Target, deoxyguanosinetriphosphate triphosphohydrolase from Escherichia coli: MFSHPDVEQLELQGYRVISGLLEIYRPLLSLSLSDFTELVEKERVKRFPIESRLFHKLSTRHRLAYVEAVSKLPSDSPEFPLWEYYYRCRLLQDYISGMTDLYAWDEYRRLMAVEQ

Starting binder, a nanobody: DVQLVESGGGLVQPGGSLRLSCAASGRTFEFRRMGWFRQAPGKAREFVVAINPVGDTYDAVSLEGRFTISRDNAKNTVYLQINSLRPEDTAVYYCASIPLFIPPNSISESSVRYWGQGTLVTVSS

A model of the two together, with the target as the first chain:
Amino acid sequence: MFSHPDVEQLELQGYRVISGLLEIYRPLLSLSLSDFTELVEKERVKRFPIESRLFHKLSTRHRLAYVEAVSKLPSDSPEFPLWEYYYRCRLLQDYISGMTDLYAWDEYRRLMAVEQ
Amino acid sequence: DVQLVESGGGLVQPGGSLRLSCAASGRTFEFRRMGWFRQAPGKAREFVVAINPVGDTYDAVSLEGRFTISRDNAKNTVYLQINSLRPEDTAVYYCASIPLFIPPNSISESSVRYWGQGTLVTVSS
């Protein structure tokens, strides 16, 4: 079996970009339940500007899937914060895994340069 | 911040019907739980009905299903249909935005994140 060196290089770059995107988006997972749901409702919250910029990048479709899942949870359940956090993780996972290789590469480059 | 503007209030005879509208600003409307409260003269604001982003609704038990909420996400608008109007329904009606983590059974005036200005409904012969 012969593997072309340029193909192997592109695969390694793709892995590094996806891993980098997961690291960059991790601050959204660090927000409290109250702060993250405020961000969902307002799209932009002055006291956490980095998280607001990251959140604004998420597509409407992925945000709607998150909101739909959370809306169906019994909010008086003591397990509500755990299930909200699970769906928050799913939001990021689904958004990042849904990117094409070129889109993911462009997004990673923009996010690495966006802090001017 | 979100702005909520109610309309459709007025004078109606007992047994009549009225439809209130609430126009919301911004592009986050489709992610919000929306609701209606009312305040009769001399009383506290009380919860009437809410609708979540997926269309599920939650009524105050005492209203006997006479109040129906709906939403139109394309128009950023929530509606309240009030049927079989009674004099005790006379109140200022407020549109509200309510956080999703508030249990429906615990929705109260203190739960609300954004209020509208209110629209007056008067029911008298």

The site is mostly helical. The nanobody's CDR1 meets target Glu41, Glu43, Arg63, Leu64 and Val67, while CDR2 lies against Val67, Glu68 and Ser71. CDR3 reaches Ser34, Thr37, Glu38, Glu41, Lys42, Ser75, Asp76 and Phe80. Numbering is sequential along each chain, not by an antibody scheme.

All structures and binding effects here are computed, not measured. Each step makes replacements in the parent, the best design so far.

## Step 1: R32Y

Q: In predicted binding, is R32Y an improvement or a regression over the parent?

A: A large regression. Binder Arg32 rests against target Glu41 and hydrogen-bonds to its backbone. Tyrosine leaves no reliable pose, perhaps because its rigid ring fits poorly there.

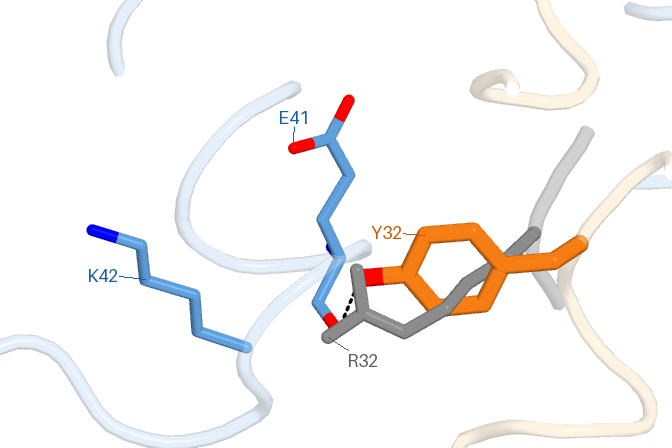
R32Y beside target Glu41 and Lys42, with the old side chain gray, the new one orange and target residues blue. These views use one predicted model apiece and draw its polar contacts as dashes; the text counts only contacts that most of the models share.

## Step 2: Y58K and F101L

Q: If I introduce Y58K and F101L, does predicted binding go down?

A: No, it holds steady. Binder Leu101 keeps phenylalanine's contacts with target Ser34, Thr37 and Phe80 and adds Leu33, suggesting an aromatic ring is optional. Binder position 58 loses only a faint touch on Ser71. The parent stays.

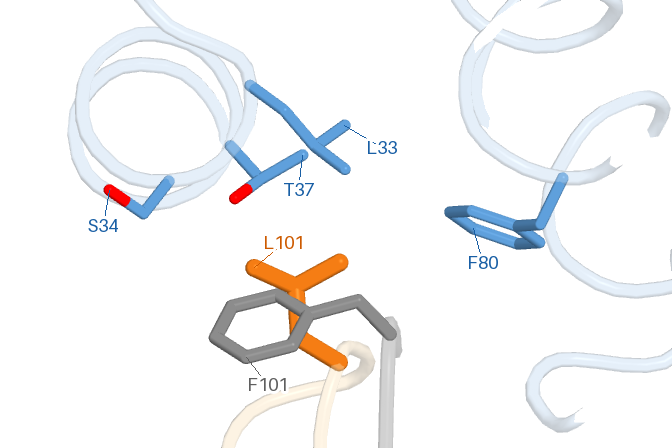
F101L among target Leu33, Ser34, Thr37 and Phe80.

## Step 3: R32Y and Y114W

Q: Do R32Y and Y114W reduce predicted affinity?

A: Yes, it seems to fall sharply, with no dependable pose. Binder Tyr114 normally leans on target Lys42, but R32Y is damaging alone, so tryptophan's effect is unknown.

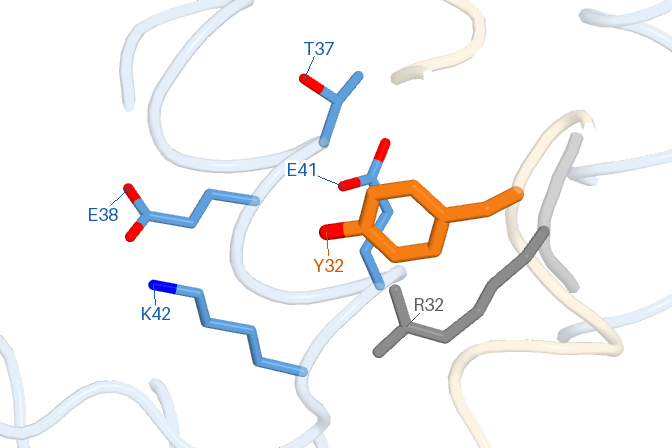
R32Y overlaid on the parent's pose, near target Thr37, Glu38, Glu41 and Lys42.

## Step 4: V54D

Q: Is modelled binding worse or better with V54D?

A: Far worse. Binder Val54 sits against target Glu68 and Ser71. Aspartate would put a negative charge beside Glu68, and repulsion may explain why no convincing pose emerges.

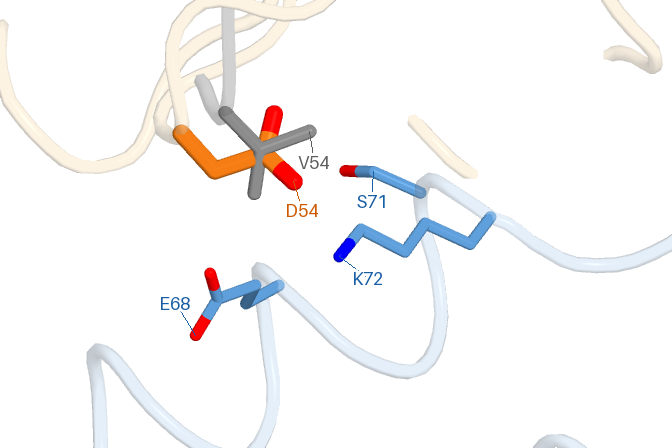
V54D near target Glu68, Ser71 and Lys72.

## Step 5: R113H

Q: What would you expect R113H to do to binding strength?

A: Probably weaken it. Binder Arg113 contacts target Glu38 and forms a salt bridge with Glu41. Shorter and mostly neutral, histidine is a poor substitute beside these acids, and the pose becomes uncertain.

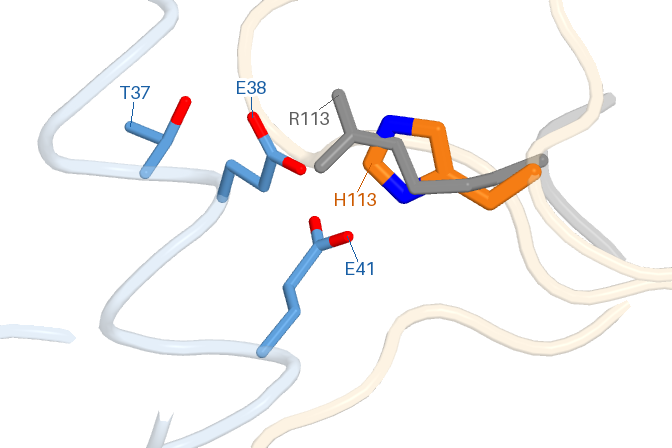
R113H near target Thr37, Glu38 and Glu41.

## Step 6: R32Y and N52S

Q: Is R32Y with N52S a predicted improvement or a regression?

A: A severe regression, without a trustworthy pose. Serine shortens binder Asn52, which touches target Ser71, but the tyrosine beside Glu41 could account for the whole loss.

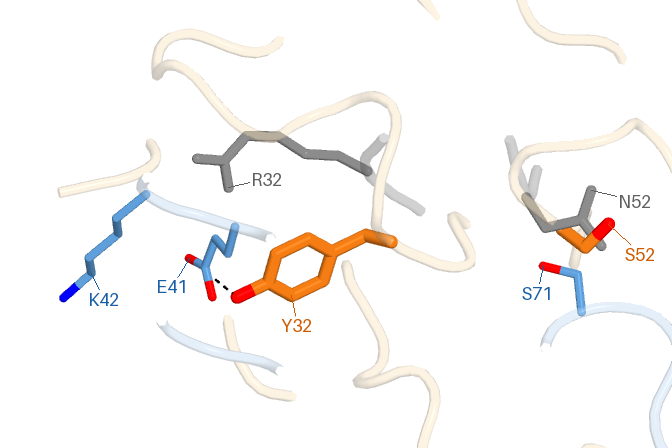
R32Y and N52S with target Glu41, Lys42 and Ser71.

## Step 7: R32L and P104G

Q: If I make R32L and P104G, does computed binding drop?

A: No, it goes up, and this variant becomes the parent. Binder Leu32 gives up the hydrogen bond but still nestles against target Glu41, so a nonpolar chain seems sufficient. With flexible Gly104, binder Asn105 gains contact with target Ser75, while binder Pro103 leaves Ser75 and Asp76. This step cannot divide the credit.

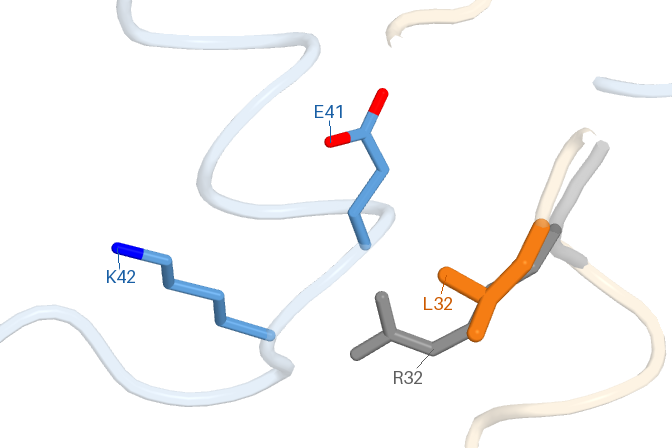
R32L beside target Glu41 and Lys42.

## Step 8: R33K

Q: Does R33K lower the expected affinity?

A: No, it seems steady. Neither arginine nor lysine at binder position 33 makes lasting contact with the target. Binder Asn105 loses its packing against target Ser75 at no apparent cost. The parent stays.

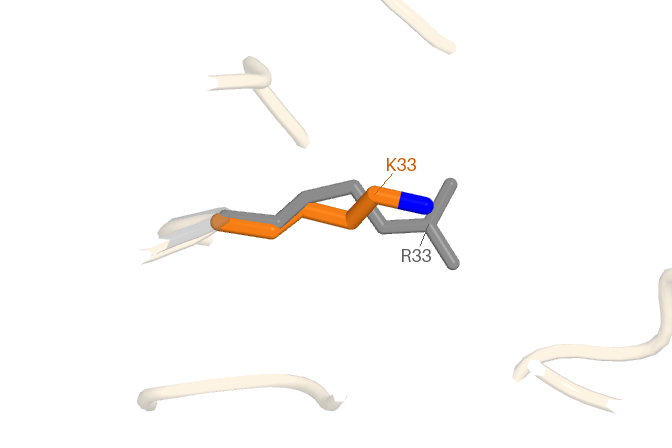
R33K, with no target residue close enough to draw.

## Step 9: L100F and R113L

Q: Is predicted binding worse or better with L100F and R113L?

A: Worse. Binder Phe100 keeps its backbone hydrogen bond to target Glu41 and trades Val67 for Thr37, Val40, Glu41 and Val70. Binder Leu113 still touches Glu41 but loses the salt bridge and the Glu38 contact. The missing charge is a plausible cause, though phenylalanine may contribute.

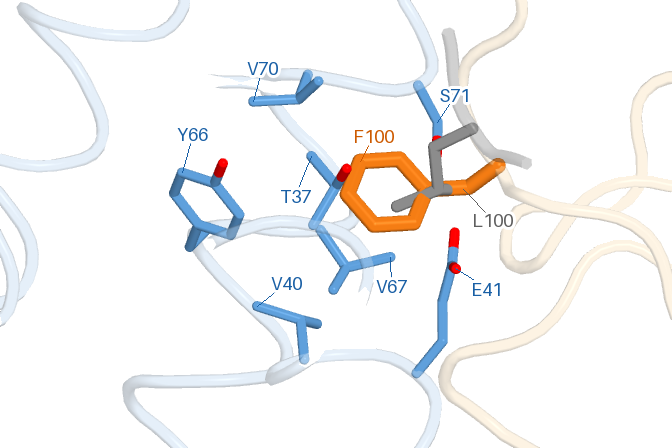
L100F among target Thr37, Val40, Glu41, Tyr66, Val67, Val70 and Ser71.

## Step 10: T28D and N105L

Q: What should T28D and N105L do to binding, if anything?

A: Probably weaken it greatly, and the pose is no longer reliable. Binder Thr28 hydrogen-bonds to the backbone of target Glu41 and touches Glu43, an unwelcoming setting for aspartate. Leucine's side chain cannot reproduce binder Asn105's hydrogen bond to target Ser75. Either could matter.

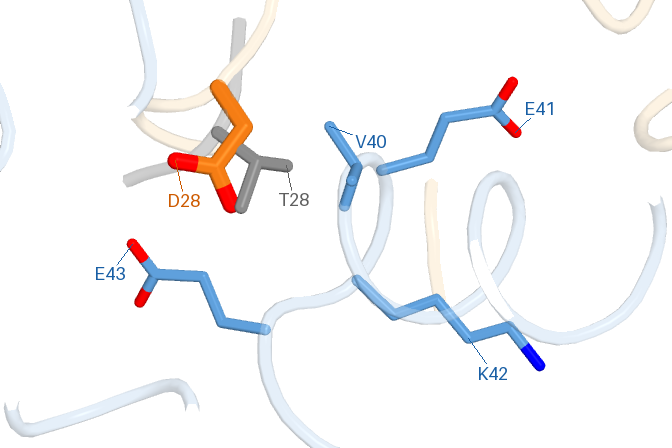
T28D near target Val40, Glu41, Lys42 and Glu43.

## Step 11: F31L and L100F

Q: Do F31L and L100F make for a predicted improvement or a regression?

A: A large regression. Binder Leu31 keeps target Leu64 and Val67 but loses Arg63, which the larger ring reaches. Binder Phe100 again spreads over more target residues, so extra contact is no guarantee of a gain. Neither replacement is tested alone.

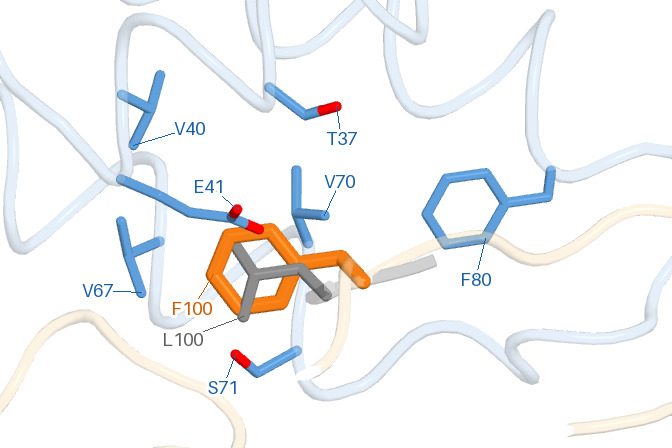
L100F among target Thr37, Val40, Glu41, Val67, Val70, Ser71 and Phe80.

## Step 12: V54A and P99I

Q: If I introduce V54A and P99I, does modelled binding go down?

A: Yes, steeply, and no credible pose remains. Alanine at binder position 54 offers less surface to target Glu68 and Ser71. Binder Pro99 only grazes Glu41, but isoleucine might reshape CDR3. The causes cannot be separated.

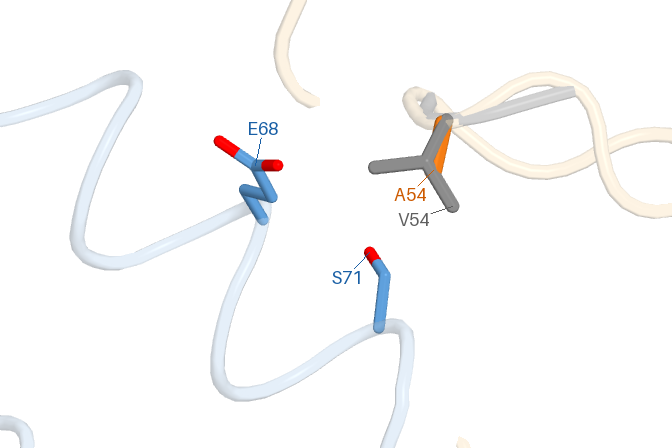
V54A overlaid on the parent's pose, near target Glu68 and Ser71.

## Step 13: T28D and N105D

Q: Do T28D and N105D reduce predicted affinity?

A: Yes, it seems to decrease. Binder Asp28 loses target Glu41 and Glu43, as repulsion would suggest, and just brushes Arg63. Binder Tyr114 also loses Lys42. Binder Asp105 keeps the hydrogen bond to Ser75, which may explain the milder loss than in step 10.

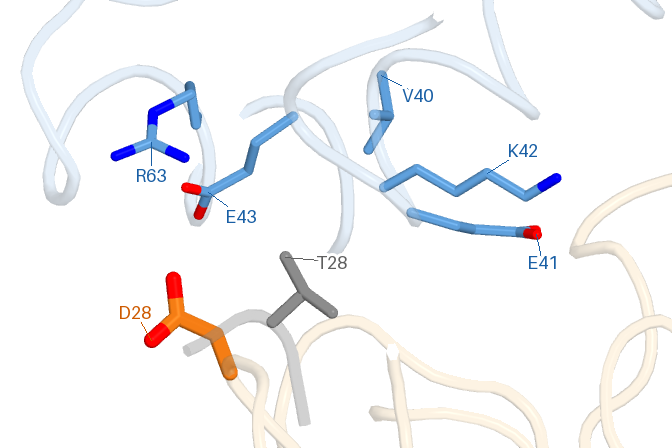
T28D with target Val40, Glu41, Lys42, Glu43 and Arg63.

## Step 14: P53L and L100E

Q: Is computed binding worse or better with P53L and L100E?

A: Much worse, with no settled pose. Binder Pro53 and Leu100 both rest on target Val67. Glutamate would bring charge to this nonpolar spot, close to target Glu41, while losing proline may loosen CDR2.

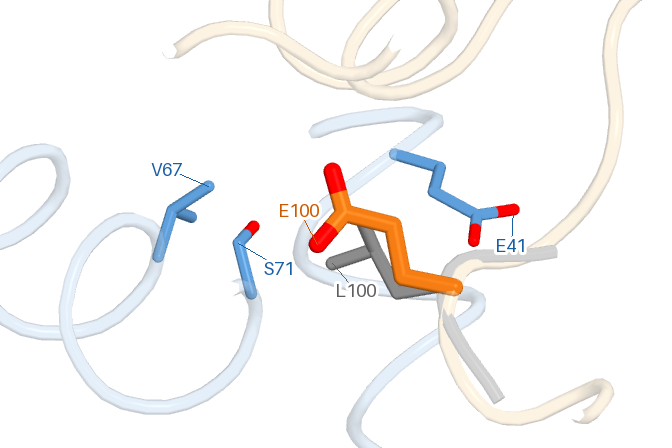
L100E overlaid on the parent's pose, near target Glu41, Val67 and Ser71.

## Step 15: Y58P and Y114F

Q: What would you expect from Y58P and Y114F?

A: Probably stronger binding, and this variant becomes the parent. Binder Phe114 still leans on target Lys42, so the hydroxyl appears dispensable. Binder Pro58 makes no lasting contact, but binder Asn52 gains packing against target Ser71. Proline may steady CDR2, though neither replacement is isolated.

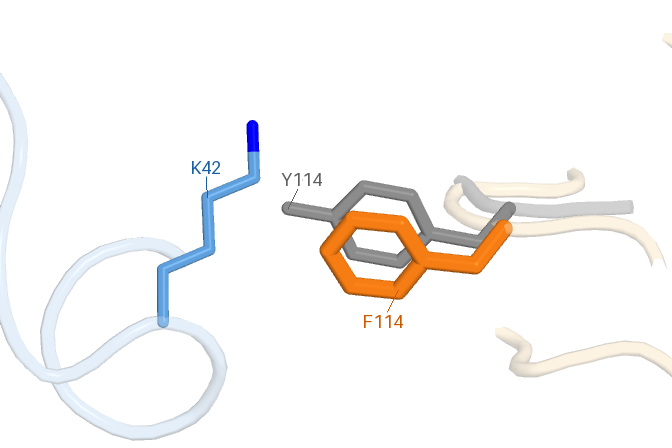
Y114F beside target Lys42.

## Step 16: P99R

Q: Is P99R a predicted improvement or a regression?

A: Neither; it performs on par. Binder Arg99, like proline, only grazes target Glu41 and forms no salt bridge. Binder Phe31 gains target Thr60, while binder Asn52 and Asn105 lose hydrogen bonds to Ser71 and Ser75. The parent stays.

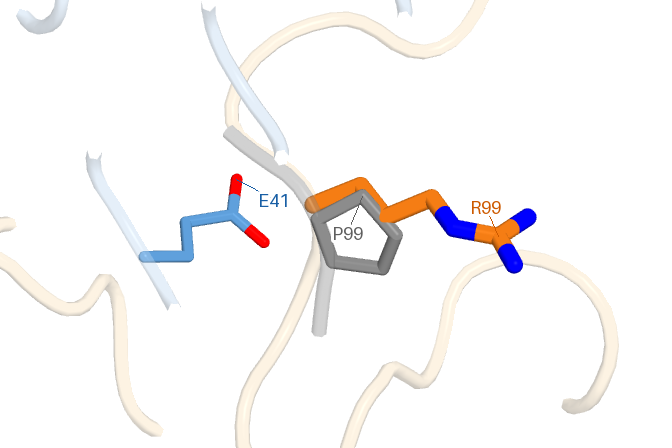
P99R near target Glu41.

## Step 17: G104P

Q: If I introduce G104P, does predicted binding fall?

A: No, it rises, making this the new parent. The restored binder Pro104 hardly touches target Ser75, so it may act by stiffening CDR3. Binder Leu100 gains target Val70, and binder Phe101 gains Ser34 and Thr37, although Leu100 loses Glu41 and Asn105 loses its hydrogen bond to Ser75. In hindsight, R32L probably drove the gain in step 7.

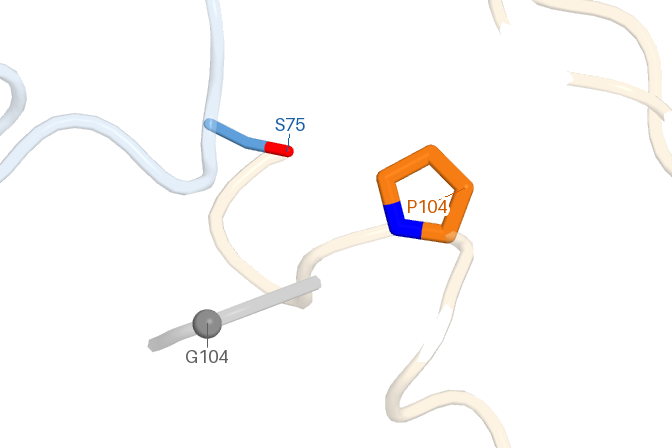
G104P near target Ser75, with the earlier binder overlaid on the variant's pose.

## Step 18: V54N and P104L

Q: Do V54N and P104L reduce the expected affinity?

A: No, it seems steady. Binder Asn54 keeps contact with target Glu68 and adds a hydrogen bond, supporting the idea that aspartate's problem is its charge. Binder Leu104 only skims Ser75, so proline may not be essential. The parent stays.

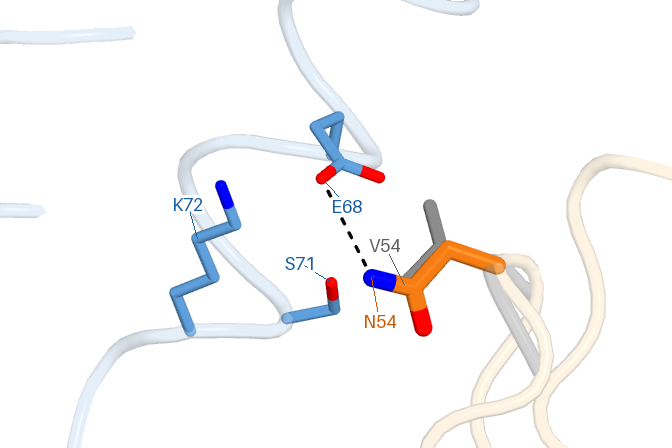
V54N near target Glu68, Ser71 and Lys72.

## The best design

The design from step 17 carries R32L, Y58P and Y114F. It is predicted to bind far better than the start, with a confidently modelled interface.

Its sequence: DVQLVESGGGLVQPGGSLRLSCAASGRTFEFLRMGWFRQAPGKAREFVVAINPVGDTPDAVSLEGRFTISRDNAKNTVYLQINSLRPEDTAVYYCASIPLFIPPNSISESSVRFWGQGTLVTVSS

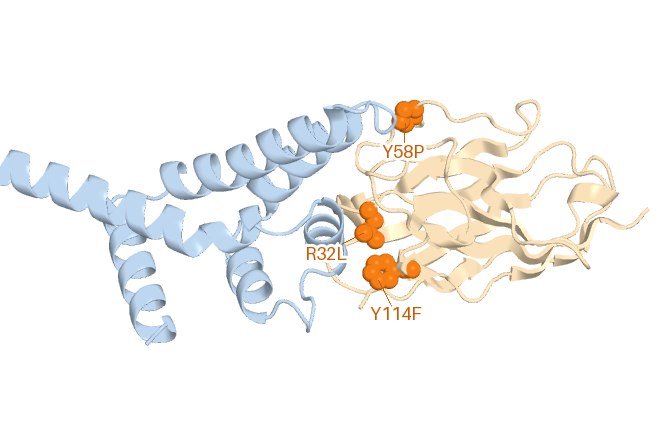
The final complex, with the target pale blue, the binder pale orange and side chains that differ from the start as orange spheres.

## What this target wants

The predictions favor a binder built around target Glu41, with binder Thr28 hydrogen-bonding to its backbone, leucine at 32 lying against it and Arg113 supplying a salt bridge. Binder Arg27 pairs with neighboring Glu43.

Nonpolar side chains carry much of the rest. Binder Phe31 covers target Arg63, Leu64 and Val67, Pro53 meets Val67, Leu100 meets Val70, and Phe114 rests on Lys42. Phenylalanine, or apparently leucine, suits binder position 101 by target Phe80. Binder position 54 takes valine or asparagine beside target Glu68. Proline is favored over glycine at binder position 104, and possibly helps at 58.

The predictions argue against tyrosine at binder position 32, aspartate at 54 and giving up Arg113. Acids at 28 or 100, phenylalanine at 100 and leucine at 31 also look unfavorable, though they appear only alongside other replacements.